# Designing a minibinder against a DUF397 domain-containing protein

The target is a DUF397 domain-containing protein from Actinomycetota.

Target sequence: MSSDTSWIMSSRSTGNGGSCVEARRHDGLIEVRNSKARQAGTVQFTTEEWDSFLYGAKRGEFDRLLGD

Starting binder sequence: SFSLNIKFDPKNPILFAILAIALMGSMDEEQLEELLRLLERAMRELEEAGAPEHERRMVRQAYNVARVQLEEVRRENAEAAQ

In silico complex, binder last:
Amino acid sequence: MSSDTSWIMSSRSTGNGGSCVEARRHDGLIEVRNSKARQAGTVQFTTEEWDSFLYGAKRGEFDRLLGD
Amino acid sequence: SFSLNIKFDPKNPILFAILAIALMGSMDEEQLEELLRLLERAMRELEEAGAPEHERRMVRQAYNVARVQLEEVRRENAEAAQ
Repeated sequence: MSSDTSWIMSSRSTGNGGSCVEARRHDGLIEVRNSKARQAGTVQFTTEEWDSFLYGAKRGEFDRLLGD
Repeated sequence: SFSLNIKFDPKNPILFAILAIALMGSMDEEQLEELLRLLERAMRELEEAGAPEHERRMVRQAYNVARVQLEEVRRENAEAAQ
């Protein structure tokens, strides 16, 4: 029911040429890929799974997992 | 040397799959080989725990993506050596 979108790239990646997470809605799922590995494919999530992840990320719940 | 700073938690396979995707684009051949070993172990742990298909699917998809990326990095390395 929800419309497909184009790929959305994290704004952090545009400044450094580094690896970036890209995401889109496609065929009712959220697809995720890496901008330096687009040909490798995607991992798919339901919108509920994606919403759950975004909720935790926006609250900083995963920030301690960043390595040095 | 490889320093992947994540651990698989079978209660949160979404986070693990996303972290694998986020990190793989900057990994070299050795790091991708270690990532594949971690993803294989995660798949086995989910199977042994009787995890539902959707949790197994996302880790399996991350494994497949990482494997294709490793093949590409190996090809690039072989071309650079010629």

All structures and outcomes here are computed predictions rather than measurements, and real binding may differ.

1. Q: What happens when the binder takes two swaps, Ile21 to Glu and Met58 to Gln? A: Predicted affinity falls, and the starting design remains the running best. Ile21 lies against target Arg33, Asn34 and Val43, while Met58 meets target Phe45 and Glu49. The mutant cannot be placed reliably on the target. Burying polar groups in place of hydrophobic ones is probably costly, though neither swap is tested alone.

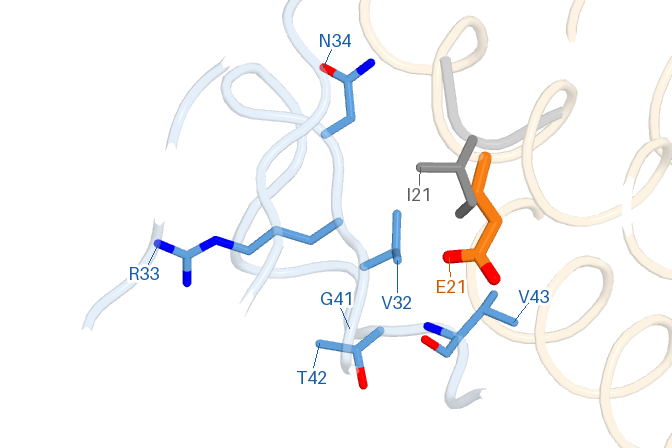
Binder Ile21 to Glu, overlaid on the earlier pose, with the old side chain gray, the new one orange, and target residues including Arg33, Asn34 and Val43 blue. Dashes in these pictures mark polar contacts in a single prediction; some don't hold up in repeat predictions, and the text doesn't count them.

2. Q: What about Arg57 to Gln and Gln61 to Ser, in the binder's third helix? A: The pair is expected to reduce affinity and is dropped. Both original residues hydrogen-bond to the backbone of target Gln44, and Arg57 forms a salt bridge with target Glu49. The mutant's placement is uncertain, but shorter, uncharged side chains plausibly fail to maintain these links.

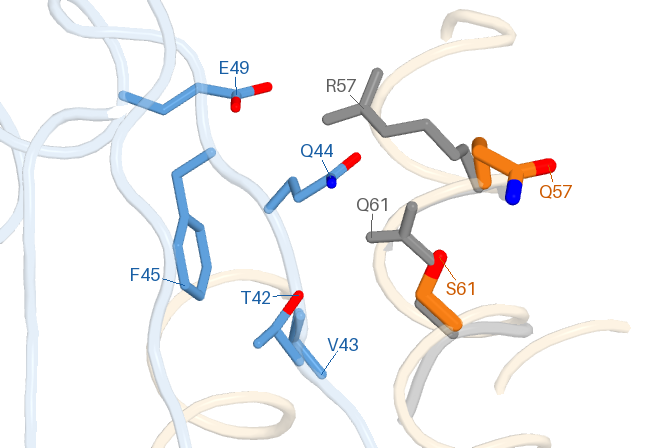
Binder Arg57 to Gln and Gln61 to Ser, with target Val43, Gln44 and Glu49.

3. Q: How does the binder fare with Ile14 to Met and Leu23 to Lys, in its first helix? A: Predicted affinity rises sharply, and this mutant becomes the running best. Met14 keeps isoleucine's contacts with target Phe45, Glu49 and Phe53 and adds Trp50. Binder Leu15 also gains target Phe53, while Lys23 only grazes target Asn34, where leucine has no steady partner. Flexible methionine may fill the aromatic patch better, although the credit belongs to the pair.

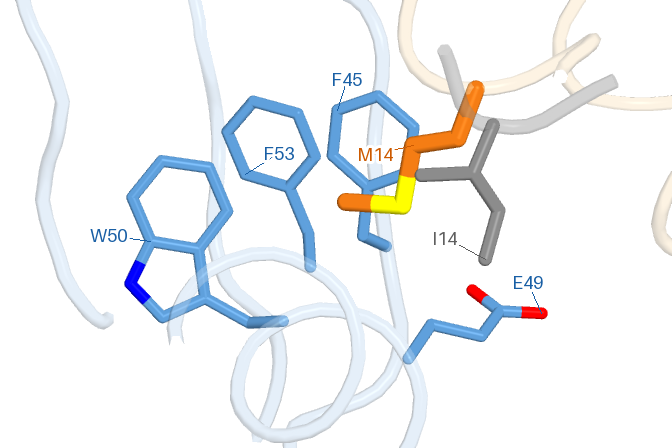
Binder Ile14 to Met, with target Phe45, Glu49, Trp50 and Phe53.

4. Q: What does Met58 to Arg do in the binder's third helix? A: Predicted affinity is much lower, so Met58 stays. In the running best it rests on target Phe45, whereas the mutant has no dependable bound arrangement. Arginine might seem a partner for nearby target Glu49, but the site appears to need a nonpolar group against the aromatic ring.

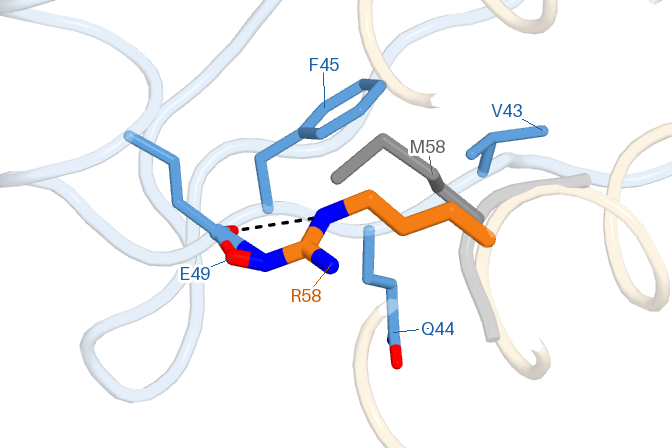
Binder Met58 to Arg, with target Phe45 and Glu49.

5. Q: What follows from Ile21 to Tyr in the binder's first helix? A: Predicted affinity falls steeply, and the swap is discarded. Ile21 fits against target Arg33, Asn34 and Val43, with its backbone hydrogen-bonded to Asn34. The mutant cannot be positioned with confidence. A likely reason is that the bulky ring does not fit where the helix comes so close to the target's strands.

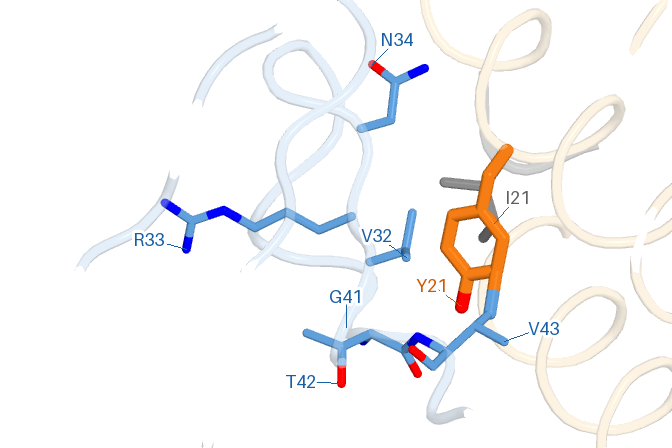
Binder Ile21 to Tyr, with target Val32, Arg33, Asn34 and Val43.

6. Q: What is the effect of binder Met14 to Thr? A: Predicted affinity is lower, and Met14 is retained. Of methionine's target partners, Phe45, Glu49, Trp50 and Phe53, threonine keeps only Phe45. Binder Ala17, Ile18 and Ile21 gain aromatic contacts, but binder Arg57 loses its bonds to target Gln44 and Glu49. Threonine seems too short and polar to span this patch.

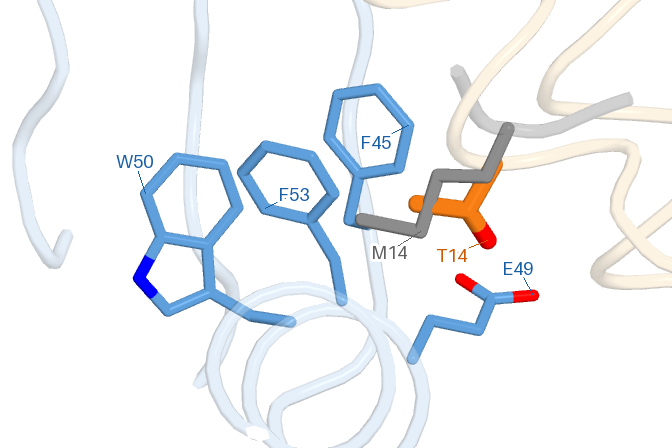
Binder Met14 to Thr, with target Phe45, Glu49, Trp50 and Phe53.

7. Q: What comes of Leu15 to Pro, early in the binder's first helix? A: The swap is expected to enhance affinity and joins the running best. Proline touches the same target residues as leucine: Phe53, Phe62 and Leu65. In the preceding binder loop, Lys7 now lies against target Leu65 with a hydrogen bond between their backbones, and Asp9 forms a salt bridge with target Arg64. Proline is often tolerated near the start of a helix, and its rigidity may help orient this loop.

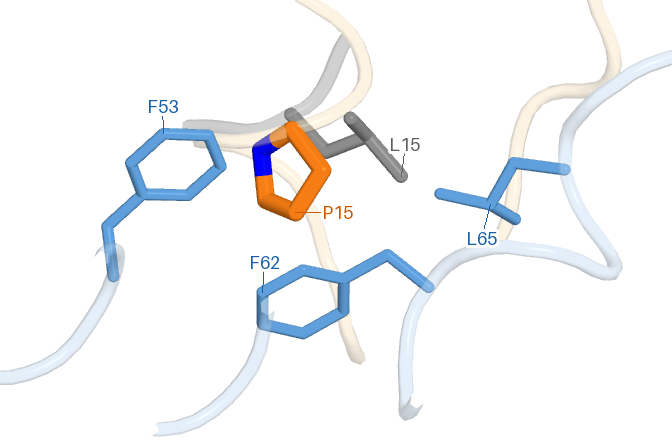
Binder Leu15 to Pro, with target Phe53, Phe62 and Leu65.

8. Q: How do binder Ile18 to Leu and Val65 to Ala fare together? A: Predicted affinity is far lower, so neither is kept. Leu18 retains target Phe45 and Phe53 and adds Val32, but Ala65 keeps only target Ala40, losing Gly41 and Thr42. The binder loop also releases target Arg64 and Leu65. New hydrogen bonds from binder His54 and Gln61 apparently cannot compensate, and either swap could be responsible.

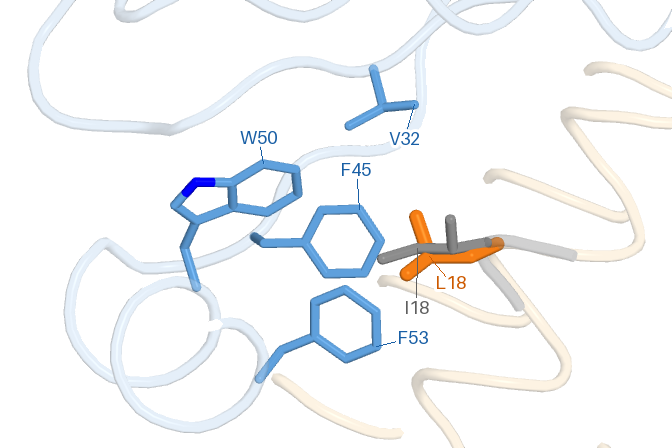
Binder Ile18 to Leu, with target Val32, Phe45, Trp50 and Phe53.

9. Q: What does Ile6 to Leu do in the binder's opening loop? A: Predicted affinity falls, leaving the running best unchanged. Either side chain only brushes target Leu65. Binder Asn12 loses contact with target Phe62, which may reflect a shifted loop, but the contacts offer no clear explanation.

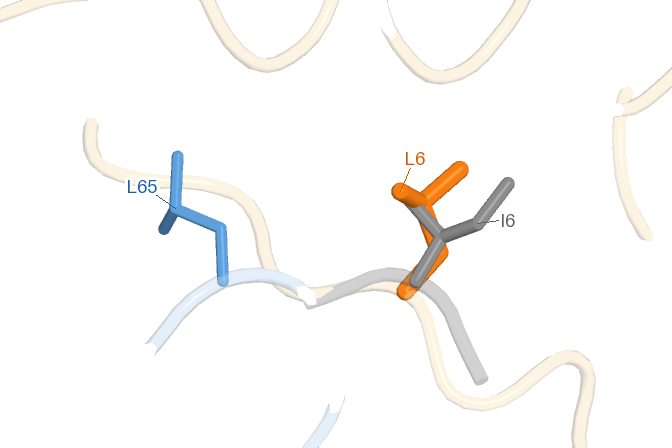
Binder Ile6 to Leu, with target Leu65.

10. Q: What happens with binder Ser26 to Asp and Val68 to Arg? A: Predicted affinity is higher, and both swaps are carried forward. Where serine scarcely reaches target Ser19, Asp26 hydrogen-bonds to it and forms a salt bridge with target Lys36. Arg68 preserves valine's contact with target Ala40 and adds a hydrogen bond to its backbone. Binder Met58 also regains target Glu49. Both new side chains appear to suit polar groups in the target's loops, though their contributions cannot be separated.

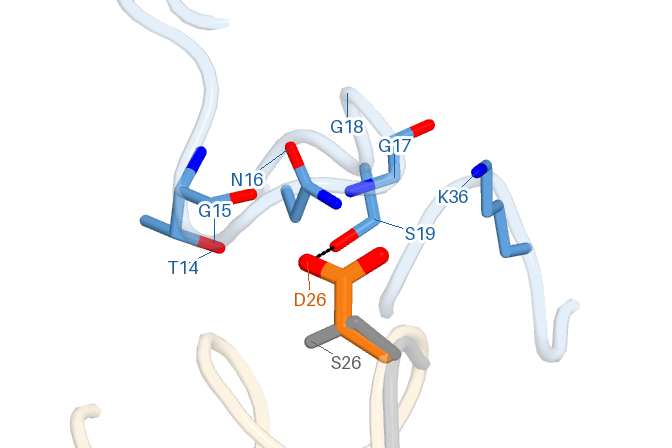
Binder Ser26 to Asp, with target Ser19 and Lys36.

11. Q: What about Ala62 to Val and Glu72 to Leu, in the binder's third helix? A: Predicted affinity is about the same, and the running best stands. Val62 and Leu72 turn glancing contacts with target Val43 and Gln39, respectively, into closer ones. Other contacts form too, but binder Lys7 and Asn12 let go of target Leu65 and Phe62. The gains and losses may cancel.

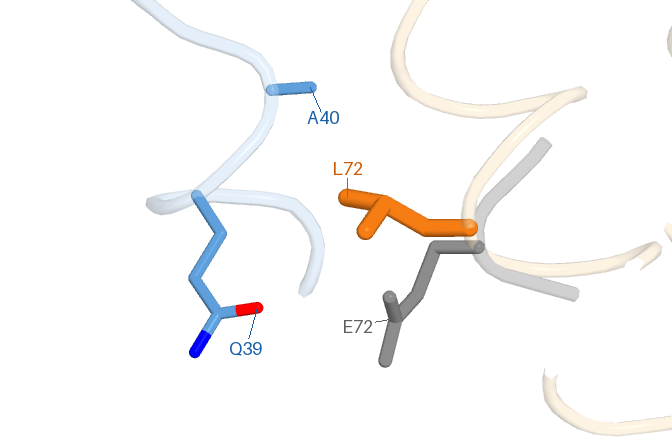
Binder Glu72 to Leu, with target Gln39 and Ala40.

12. Q: How does the binder respond to Asp26 to Gly and Met58 to Phe? A: Predicted affinity hardly moves, and neither swap is adopted. Glycine gives up the hydrogen bond to target Ser19 and the salt bridge with target Lys36. Phe58, hydrophobic like methionine, still covers target Phe45 and Glu49. Either the Asp26 bonds contribute little or phenylalanine offsets their loss.

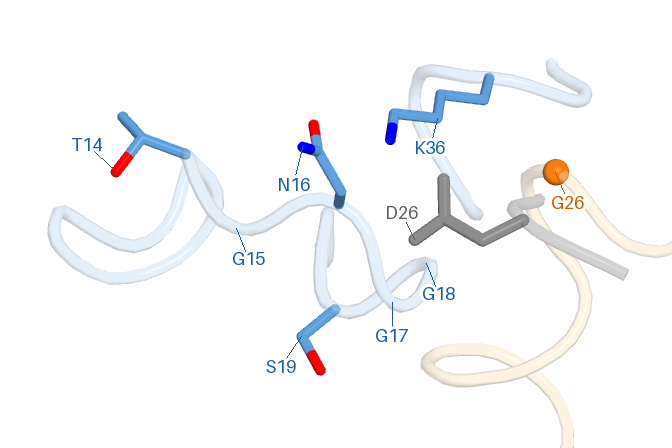
Binder Asp26 to Gly, with target Ser19 and Lys36.

13. Q: What results from binder Phe16 to Asp with Ile21 to Tyr? A: The pair is expected to reduce affinity greatly and is set aside. Phe16 only skims target Leu65, whereas Ile21 nestles against target Val32, Arg33, Asn34 and Val43. No reliable placement emerges for the mutant. Tyr21 alone causes a large predicted loss in mutant 5, so it may suffice here, leaving the effect of Asp16 unknown.

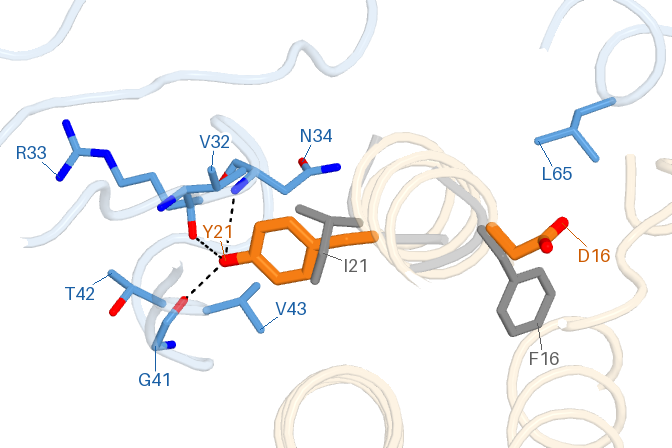
Binder Phe16 to Asp and Ile21 to Tyr, with target Arg33, Asn34, Val43 and Leu65.

14. Q: What does binder Glu72 to Gln do? A: Predicted affinity is essentially unchanged, so Glu72 stays. Both side chains make only marginal contact with target Gln39, suggesting that the negative charge matters little at this edge of the interface.

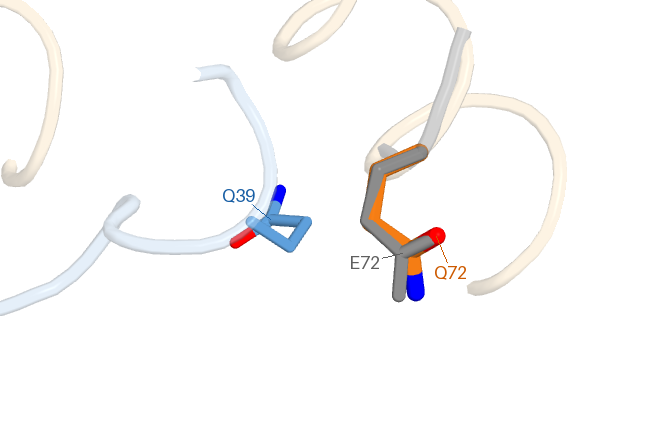
Binder Glu72 to Gln, with target Gln39.

15. Q: And what of binder Glu72 to Arg? A: Predicted affinity stays roughly level, and the running best is retained. In place of glutamate's faint contact with target Gln39, arginine hydrogen-bonds to the backbone of target Lys36. Binder Gln69 meanwhile loses its hydrogen bond to target Gln39, so one peripheral bond may simply replace another.

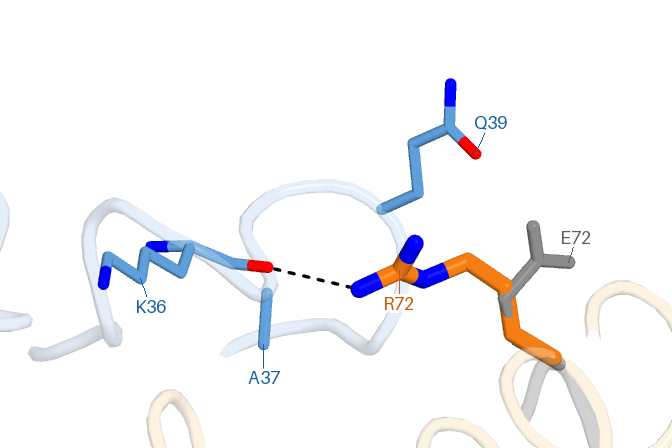
Binder Glu72 to Arg, with target Lys36, Ala37 and Gln39.

16. Q: What happens with binder Met14 to Tyr and Gly25 to Thr? A: Predicted affinity falls sharply, and both swaps are dropped. Tyr14 keeps target Phe45 and hydrogen-bonds to target Glu49, but loses Trp50 and Phe53. Thr25 hydrogen-bonds to target Asn34 and rests against Lys36, both of which glycine only grazes. The binder loop loses its hold on target Arg64 and Leu65. The added contacts probably cannot repay the lost aromatic and loop contacts, though neither swap is isolated.

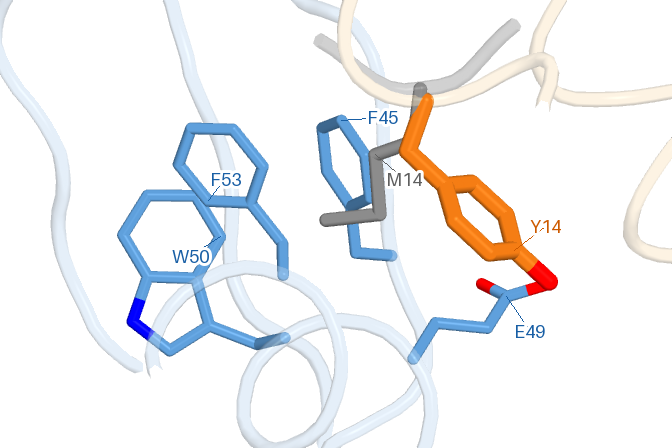
Binder Met14 to Tyr, with target Phe45, Glu49, Trp50 and Phe53.

The best design overall is mutant 10, which carries Ile14 to Met, Leu15 to Pro, Leu23 to Lys, Ser26 to Asp and Val68 to Arg. Its predicted affinity is far higher than the starting design's, and its interface is modelled with confidence.

Final binder sequence: SFSLNIKFDPKNPMPFAILAIAKMGDMDEEQLEELLRLLERAMRELEEAGAPEHERRMVRQAYNVARRQLEEVRRENAEAAQ

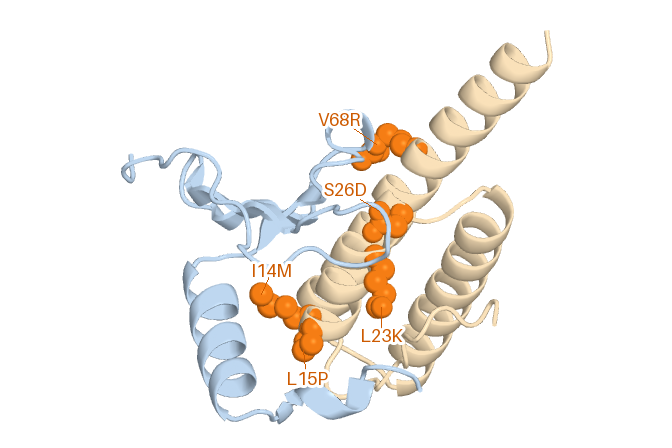
The final complex, with the target pale blue, the binder pale orange and side chains that differ from the start as orange spheres.

The predictions favor a binder that covers target Phe45, Trp50 and Phe53 with well-fitted hydrophobic side chains: long, flexible Met14, supported by Ile18 and Met58. Binder Ile21 supplies a compact nonpolar group against the target's strands, and binder Val65 covers the target loop from Ala40 to Thr42. Proline is favored at binder position 15, with the preceding loop reaching target Arg64 and Leu65.

Around this core, the predictions favor long polar side chains at binder positions 57 and 61, facing target Glu49 and Gln44. Binder Asp26 and Arg68 help as a pair, although Asp26 may be dispensable, and position 72 tolerates varied chemistry. The predictions argue against threonine at binder position 14, tyrosine at 21, arginine at 58 and leucine at 6. On the evidence of paired swaps, they also discourage a charge at 21 and added hydrogen bonds that come at the expense of hydrophobic fit.